Target, peptidyl-prolyl cis-trans isomerase from Methylococcales: MKLTQKLTSFLKILFLGITMSSSANATTADENKTAGATFLAENGKKTGIVTTASGLQYEVLTQGKGAKHPSATDSVEVNYAGTTLDGKEFDSSYKRGESISFPLNGVIKGWTEGVQLMTEGAKYRFYIPSELAYGERGAGPDIAANAALIFDVELIKIK

Starting antibody Fv, with heavy (HC) and light (LC) chains each numbered sequentially: VH: QVQLVQSGAEVKKPGASVKVSCKASGYTFTKHHIHWVRQAPGQRLEWMGWINPSNGVTRYSQKFQDRVTITRDTSTTTAYMELSSLRSEDTAVYYCALLGFNNITRVPVIWGQGTMVTVSS VL: DIVMTQSPDSLAVSLGERATINCKSSQSLFSPLLGVNRLAWYQQKPGQPPNLLIYWGSTRASGVPDRFSGSGSGTDFTLTISSLQAEDVAVYYCHQFKDGSNTFGGGTKVEIK

A model of the two together, with the target as the first chain:
Amino acid sequence: MKLTQKLTSFLKILFLGITMSSSANATTADENKTAGATFLAENGKKTGIVTTASGLQYEVLTQGKGAKHPSATDSVEVNYAGTTLDGKEFDSSYKRGESISFPLNGVIKGWTEGVQLMTEGAKYRFYIPSELAYGERGAGPDIAANAALIFDVELIKIK
Amino acid sequence: QVQLVQSGAEVKKPGASVKVSCKASGYTFTKHHIHWVRQAPGQRLEWMGWINPSNGVTRYSQKFQDRVTITRDTSTTTAYMELSSLRSEDTAVYYCALLGFNNITRVPVIWGQGTMVTVSS
Amino acid sequence: DIVMTQSPDSLAVSLGERATINCKSSQSLFSPLLGVNRLAWYQQKPGQPPNLLIYWGSTRASGVPDRFSGSGSGTDFTLTISSLQAEDVAVYYCHQFKDGSNTFGGGTKVEIK
């Protein structure tokens, strides 16, 4: 059994998706949508991944304390890091050395839903379909149209 | 009422060091970074660094990292900036500042009154 | 290191007319999570510390008159004073606070023509 063959087969699937997405007949937005759907379908099969009714997926990295969850209208204090599916980090509070506080209903839908599942002290990894993130519009230079996103979120405090 | 009150003006010779204090009051000292920013006469604002008062972690601008040390004393709610190996071009007003942009619903931005440091032979 | 470039260096504007100050960053200041830009604008008068006007690219600070507005996104930002008043004579600075580093623009001196 060739370890390189297994890695090559996995990388060929992702590489073939990238290669086919460079064809003149496919848009980058359509390619991103397909890549996101493929990733989430495979990711949702993994042990420890929970898929909610909306299609949001999450993994518990650290259990929180107590039973209190924030509501959508609460402000929360978090640390976070966000990446695109190719692993490129586009934002991180850890990089800034300082947590951030904000109203939970002022962020993307995947965060509004997902952070309500957490208790203080928890750290979750969220796998967010583009429909629960920035959709067809994307967001600035780092988040393309129809991009699915990965966020690690540490809930420090419900305010 | 949130305040940052700085120590008084200093006159120093080249090669000396200066340590400026910044006494904070009216808020929980450990909740926000304290920044240090200087301005030479007629020149732009220059960011020197920040300290997280809760754990003492600092970050410095590359220009100053070899000469600046930022510290704090949580018992007196005071931050300090020490600049070593002073030169005449270090003559400036030195500000401490609370630049609380990571609280979206309430953004505390407070500047100290400034401390003039004059470096002359 | 994020370079901030302000233009113009100085600006003379008649009372009641529009003043426009531009600021460009060498990297995007957009924060996708919150949909805002990590950019602030300050007014500084002689002998005083800077006074915050605009933060997050376009949000006016409390107590700042509505003739001050911030616009732009990503790498290109504008501070507009819609009708210049005598008390608006000052130096204006942009300030980036992305990724834990900070950089101020070179400043724009605004004077009455």

All structures and binding outcomes here are computed predictions, not measurements.

## Variant 1: HC R59Q, LC D99F

HC Arg59 grazes target Lys95, and LC Asp99 rests against it. The variant ranks lower than the start, which remains the working design. HC Gln59 keeps the marginal contact, but LC Phe99 only brushes target Arg96, and HC His33 and Asn102 lose target Glu98. These losses may explain the drop.

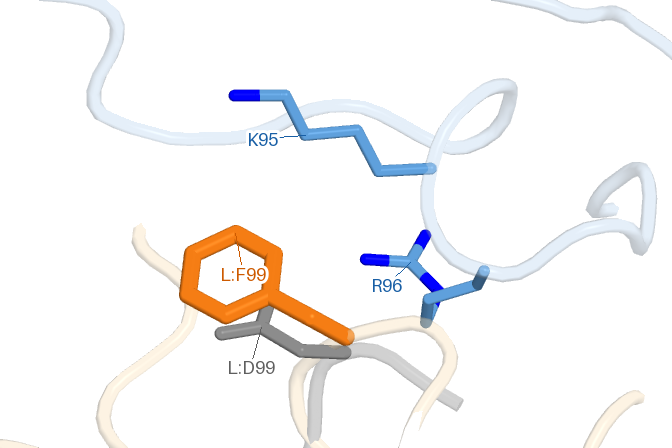
LC D99F near target Lys95 and Arg96, with the old side chain gray, the new one orange and target residues blue. The close-ups each come from a single predicted structure, whose polar contacts are dashed; the discussion ignores those that don't recur across predictions.

## Variant 2: HC H33E, LC L33F

HC His33 hydrogen-bonds to target Gly97 and Glu98. LC Leu33 sits against target Tyr80, Val107 and Trp111, its backbone bonding to Tyr134. This pair is expected to give a much weaker binder. HC Glu33 puts a negative charge beside target Glu98, probably causing repulsion. LC Phe33 adds target Ile100 and Phe102 but loses the Tyr134 bond, so either swap could be responsible.

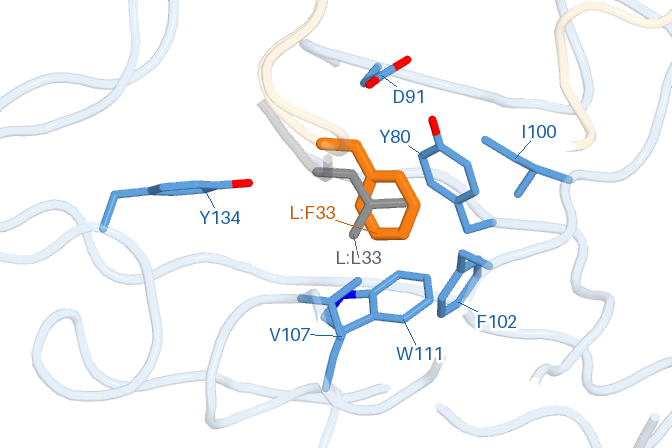
LC L33F among target Tyr80, Ile100, Phe102, Val107 and Trp111.

## Variant 3: LC G100D

LC Gly100, in CDR-L3, makes faint contact with target Arg96. Aspartate here ranks lower. It lies against that arginine, a seemingly favorable pairing, so the contacts do not explain the result.

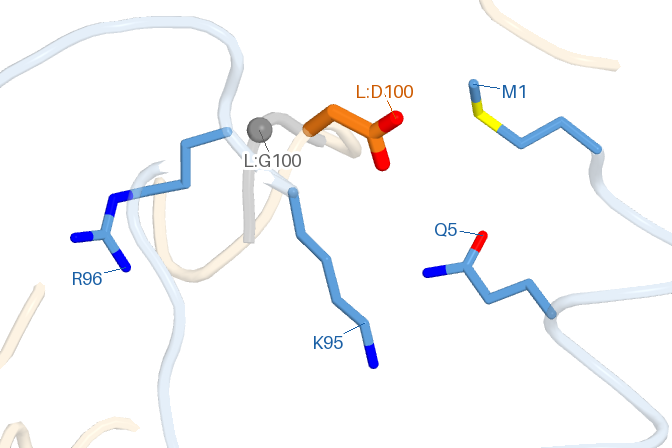
LC G100D near target Lys95 and Arg96, with the old binder laid onto the new pose.

## Variant 4: LC L33Y

Tyrosine replaces the CDR-L1 leucine lodged among target Tyr80, Val107 and Trp111. The variant ranks far lower, and its pose is too uncertain to assign contacts. This hydrophobic pocket may accommodate a bulky ring and its hydroxyl poorly.

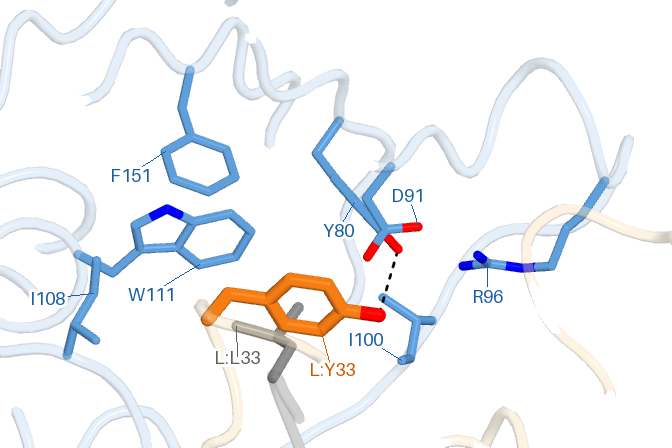
LC L33Y with target Tyr80, Ile100, Trp111 and Phe151.

## Variant 5: HC H33N, HC V57D

HC His33, in CDR-H1, bonds to target Gly97 and Glu98, while HC Val57, in CDR-H2, has no lasting contact. The variant ranks higher and becomes the working design. HC Asn33 hydrogen-bonds to the target Arg96 backbone and, through its own backbone, to Glu98. HC Asp57 finds no partner. A neutral amide plausibly suits the vicinity of target Glu98 better than an acid, though neither swap is tested alone.

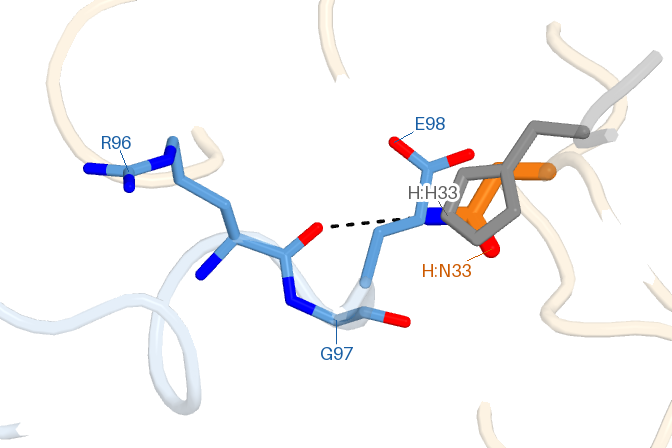
HC H33N beside target Arg96, Gly97 and Glu98.

## Variant 6: LC L33I, LC F97Y

LC Leu33 contacts target Tyr80, Val107 and Trp111, and LC Phe97 skims target Arg96. The ranking is essentially unchanged, and neither swap is kept. LC Ile33 trades target Val107 for Phe151 and bonds through its backbone to Tyr134, while LC Tyr97 stays peripheral. Elsewhere, contacts are both gained and lost. The pocket appears to tolerate another aliphatic residue of the same size.

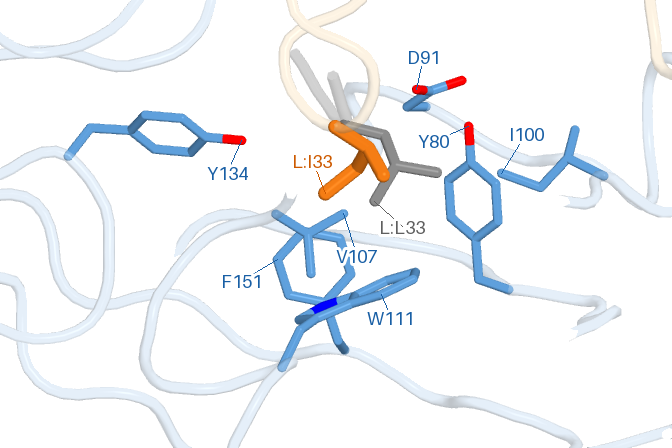
LC L33I among target Tyr80, Val107, Trp111, Tyr134 and Phe151.

## Variant 7: LC G35E

LC Gly35, in CDR-L1, has no consistent target partner. With glutamate there, a stronger binder is expected, and the swap joins the working design. LC Glu35 lies against target Tyr134 and forms a salt bridge with Arg137. These additions apparently outweigh a lost salt bridge between LC Lys98 and target Asp142.

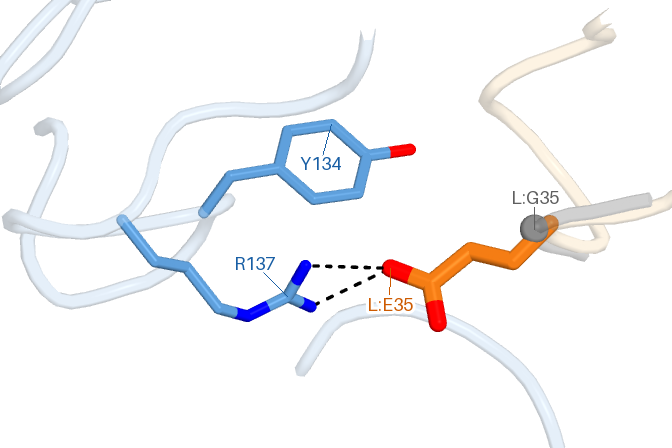
LC G35E beside target Tyr134 and Arg137.

## Variant 8: LC L34F

LC Leu34 rests on target Ile100 and Phe102. Phenylalanine ranks about level, so leucine stays. The ring keeps both contacts and reaches target Val107, but LC Leu33 loses that same residue, suggesting that packing is merely redistributed.

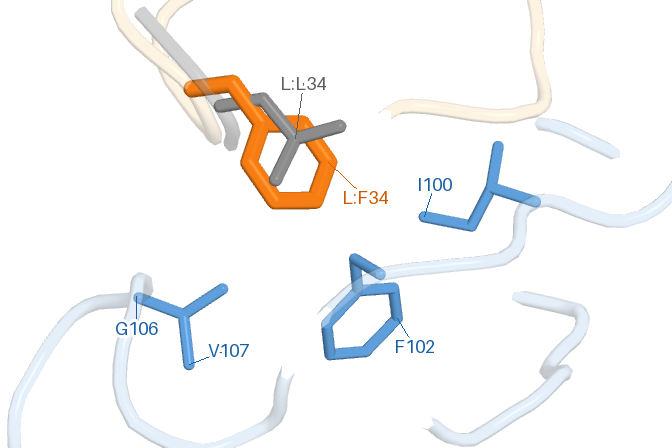
LC L34F near target Ile100, Phe102 and Val107.

## Variant 9: LC E35K, LC S101P

LC Glu35 engages target Tyr134 and Arg137, whereas LC Ser101 has no stable contact. The result ranks far below the working design. Neither new residue holds the target. Charge reversal removes the salt bridge and is a likely cause, although proline could also distort CDR-L3.

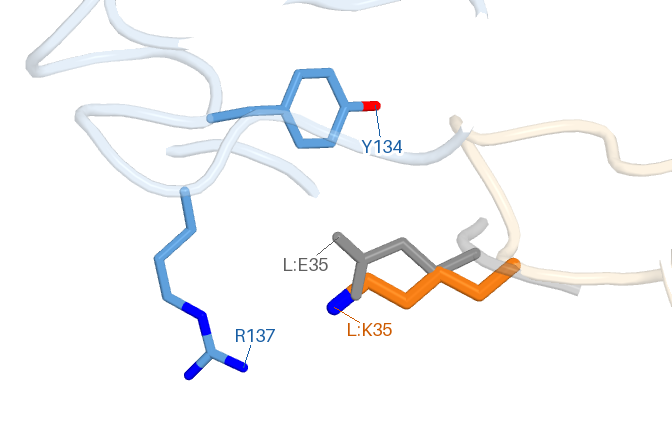
LC E35K with target Tyr134 and Arg137.

## Variant 10: HC N102S, LC P32R

HC Asn102, in CDR-H3, touches target Glu98 and pairs backbone to backbone with Ser101. LC Pro32 nestles among target Phe90, Asp91, Tyr134 and Ile143. A far weaker binder is expected, and no reliable pose emerges. A long, charged arginine may fit badly in proline's largely hydrophobic site, but the swaps cannot be separated.

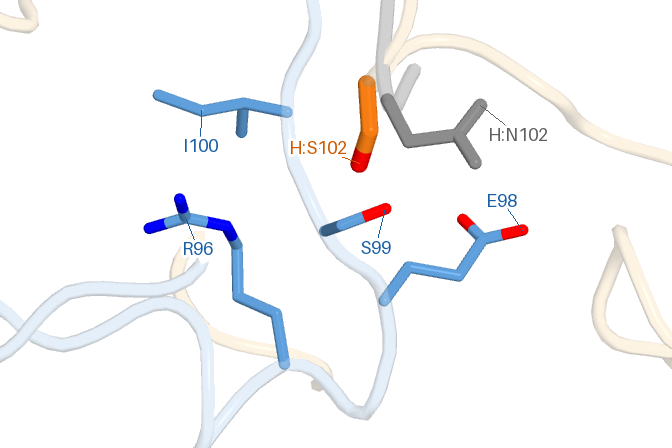
HC N102S with target Arg96, Glu98, Ser99 and Ile100.

## Variant 11: LC D99L

LC Asp99 now only brushes target Lys95 and Arg96. With leucine, the design ranks lower. LC Leu99 makes glancing contacts with these two and with target Asp91 and Ser92, while LC Leu33 loses target Val107. Together with the earlier phenylalanine, this suggests that hydrophobic side chains suit this polar patch poorly.

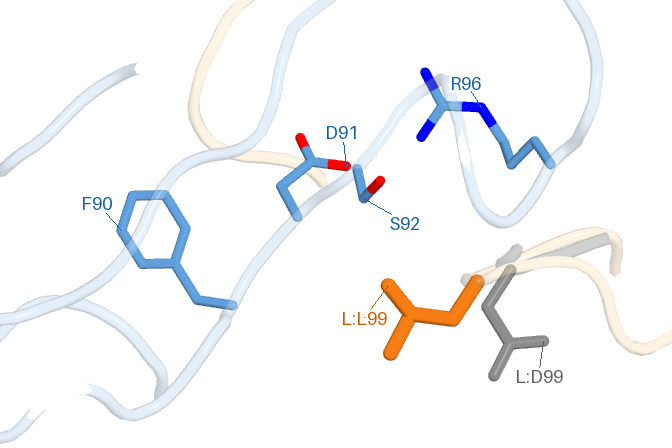
LC D99L near target Asp91, Ser92 and Arg96.

## Variant 12: HC R59I, LC K98H

In the working design, HC Arg59 hydrogen-bonds to the target Lys95 backbone, and LC Lys98 grazes target Arg96. Replacing both ranks much lower. HC Ile59 cannot make that bond, LC His98 has no settled contact, and LC Glu35 slips off target Tyr134. Both variants lacking HC Arg59 fall back, hinting that it matters, though each carries a second swap.

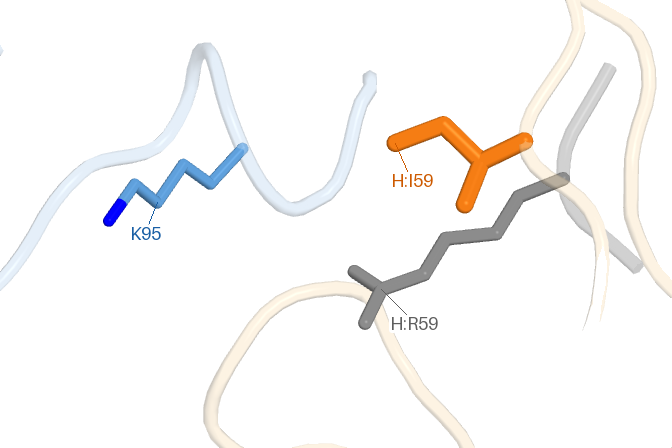
HC R59I beside target Lys95.

## Variant 13: HC N103D, LC K98F

HC Asn103 lies against target Ser101, and LC Lys98 lightly touches target Arg96. This variant is expected to be a stronger binder, and both swaps are carried forward. LC Phe98 hydrogen-bonds through its backbone to target Arg96, while HC Asp103 has no regular partner. HC Asn33 loses its bond to target Arg96, and LC Leu34 loses target Ile100. The contacts do not clearly explain the gain.

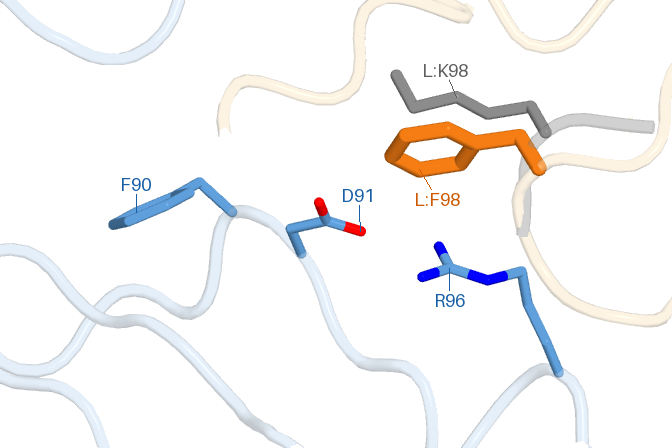
LC K98F near target Phe90, Asp91 and Arg96.

## Variant 14: HC N102D

HC Asn102 now contacts target Ile100 and retains its backbone pairing with Ser101. Aspartate ranks about the same and is not adopted. It preserves both interactions and adds a salt bridge to target Arg96, whose benefit may be offset by the cost of stripping water from the charges.

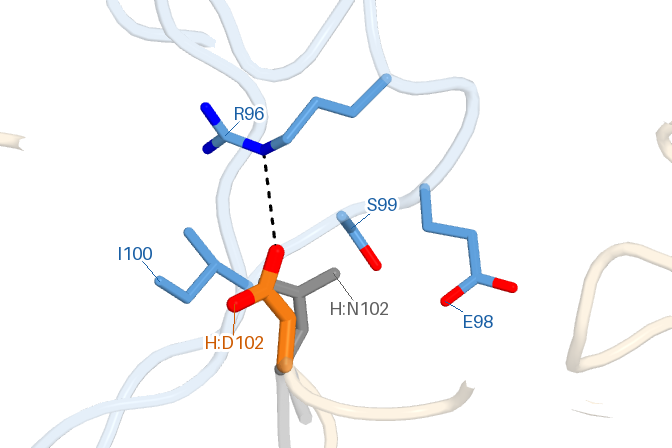
HC N102D near target Arg96, Glu98 and Ile100.

## Variant 15: HC W50N, LC R38Q

HC Trp50 covers target Arg96 and Gly97, and LC Arg38 lies against that same arginine despite their like charges. The variant ranks far lower. Both new residues make only marginal contact, HC Asn52 loses its bond to target Gly97, and LC Leu33 and Leu34 leave target Phe102. New polar contacts elsewhere do not compensate. Losing tryptophan's broad surface may outweigh any relief of repulsion, though neither swap is isolated.

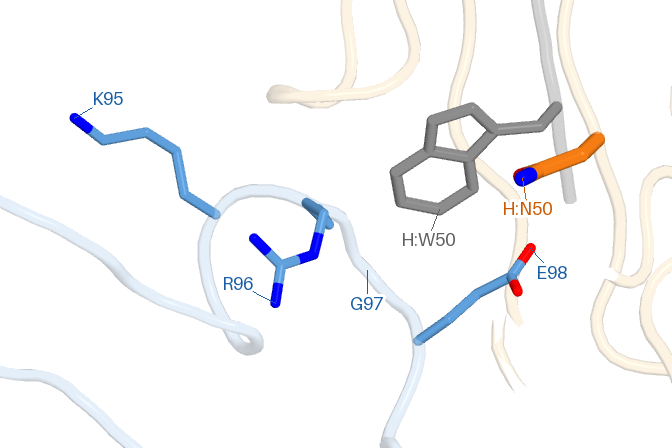
HC W50N near target Arg96, Gly97 and Glu98.

## Final design and target preferences

The best design is variant 13, which carries HC H33N, V57D and N103D with LC G35E and K98F. It ranks far higher than the start, and its interface is predicted with confidence.

Final sequence: VH: QVQLVQSGAEVKKPGASVKVSCKASGYTFTKHNIHWVRQAPGQRLEWMGWINPSNGDTRYSQKFQDRVTITRDTSTTTAYMELSSLRSEDTAVYYCALLGFNDITRVPVIWGQGTMVTVSS VL: DIVMTQSPDSLAVSLGERATINCKSSQSLFSPLLEVNRLAWYQQKPGQPPNLLIYWGSTRASGVPDRFSGSGSGTDFTLTISSLQAEDVAVYYCHQFFDGSNTFGGGTKVEIK

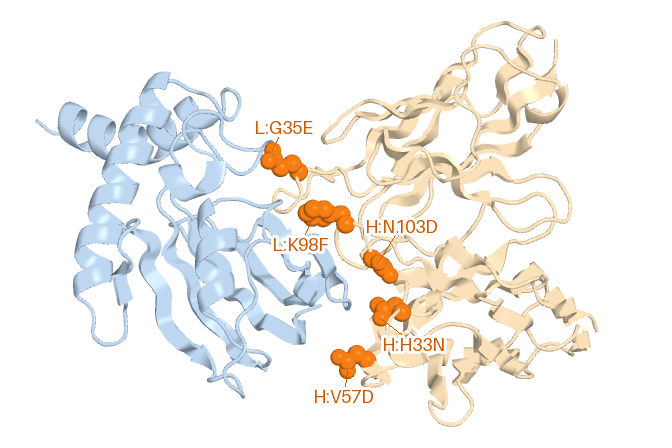
The final complex, with the target pale blue, the binder pale orange and side chains that differ from the start as orange spheres.

The predictions favor a compact hydrophobic tip on CDR-L1. LC Pro32 sits against target Phe90, Tyr134 and Ile143, LC Leu33 against target Tyr80, Phe102, Val107 and Trp111, and LC Leu34 against target Phe102. Isoleucine appears tolerated at LC 33, and phenylalanine at LC 34. Around this tip, LC Phe30 covers target Ala139 to Pro141, and LC Ser31 hydrogen-bonds to target Tyr80 and Asp91. An acidic side chain at LC 35, facing target Arg137, is the only gain traced to a single swap.

Along target Arg96 to Phe102, the favored arrangement has a neutral hydrogen-bonding residue at HC 33, a broad aromatic at HC 50, and asparagine or aspartate at HC 102, whose backbone pairs with target Ser101. HC Ile104 adds hydrophobic contact with target Phe102.

The predictions argue against tyrosine at LC 33, hydrophobic residues at LC 99 and aspartate at LC 100. With less certainty, because the swaps are paired, they disfavor an acid at HC 33, phenylalanine at LC 33, positive charge at LC 32 or 35, and replacing HC Trp50, HC Arg59 or LC Arg38.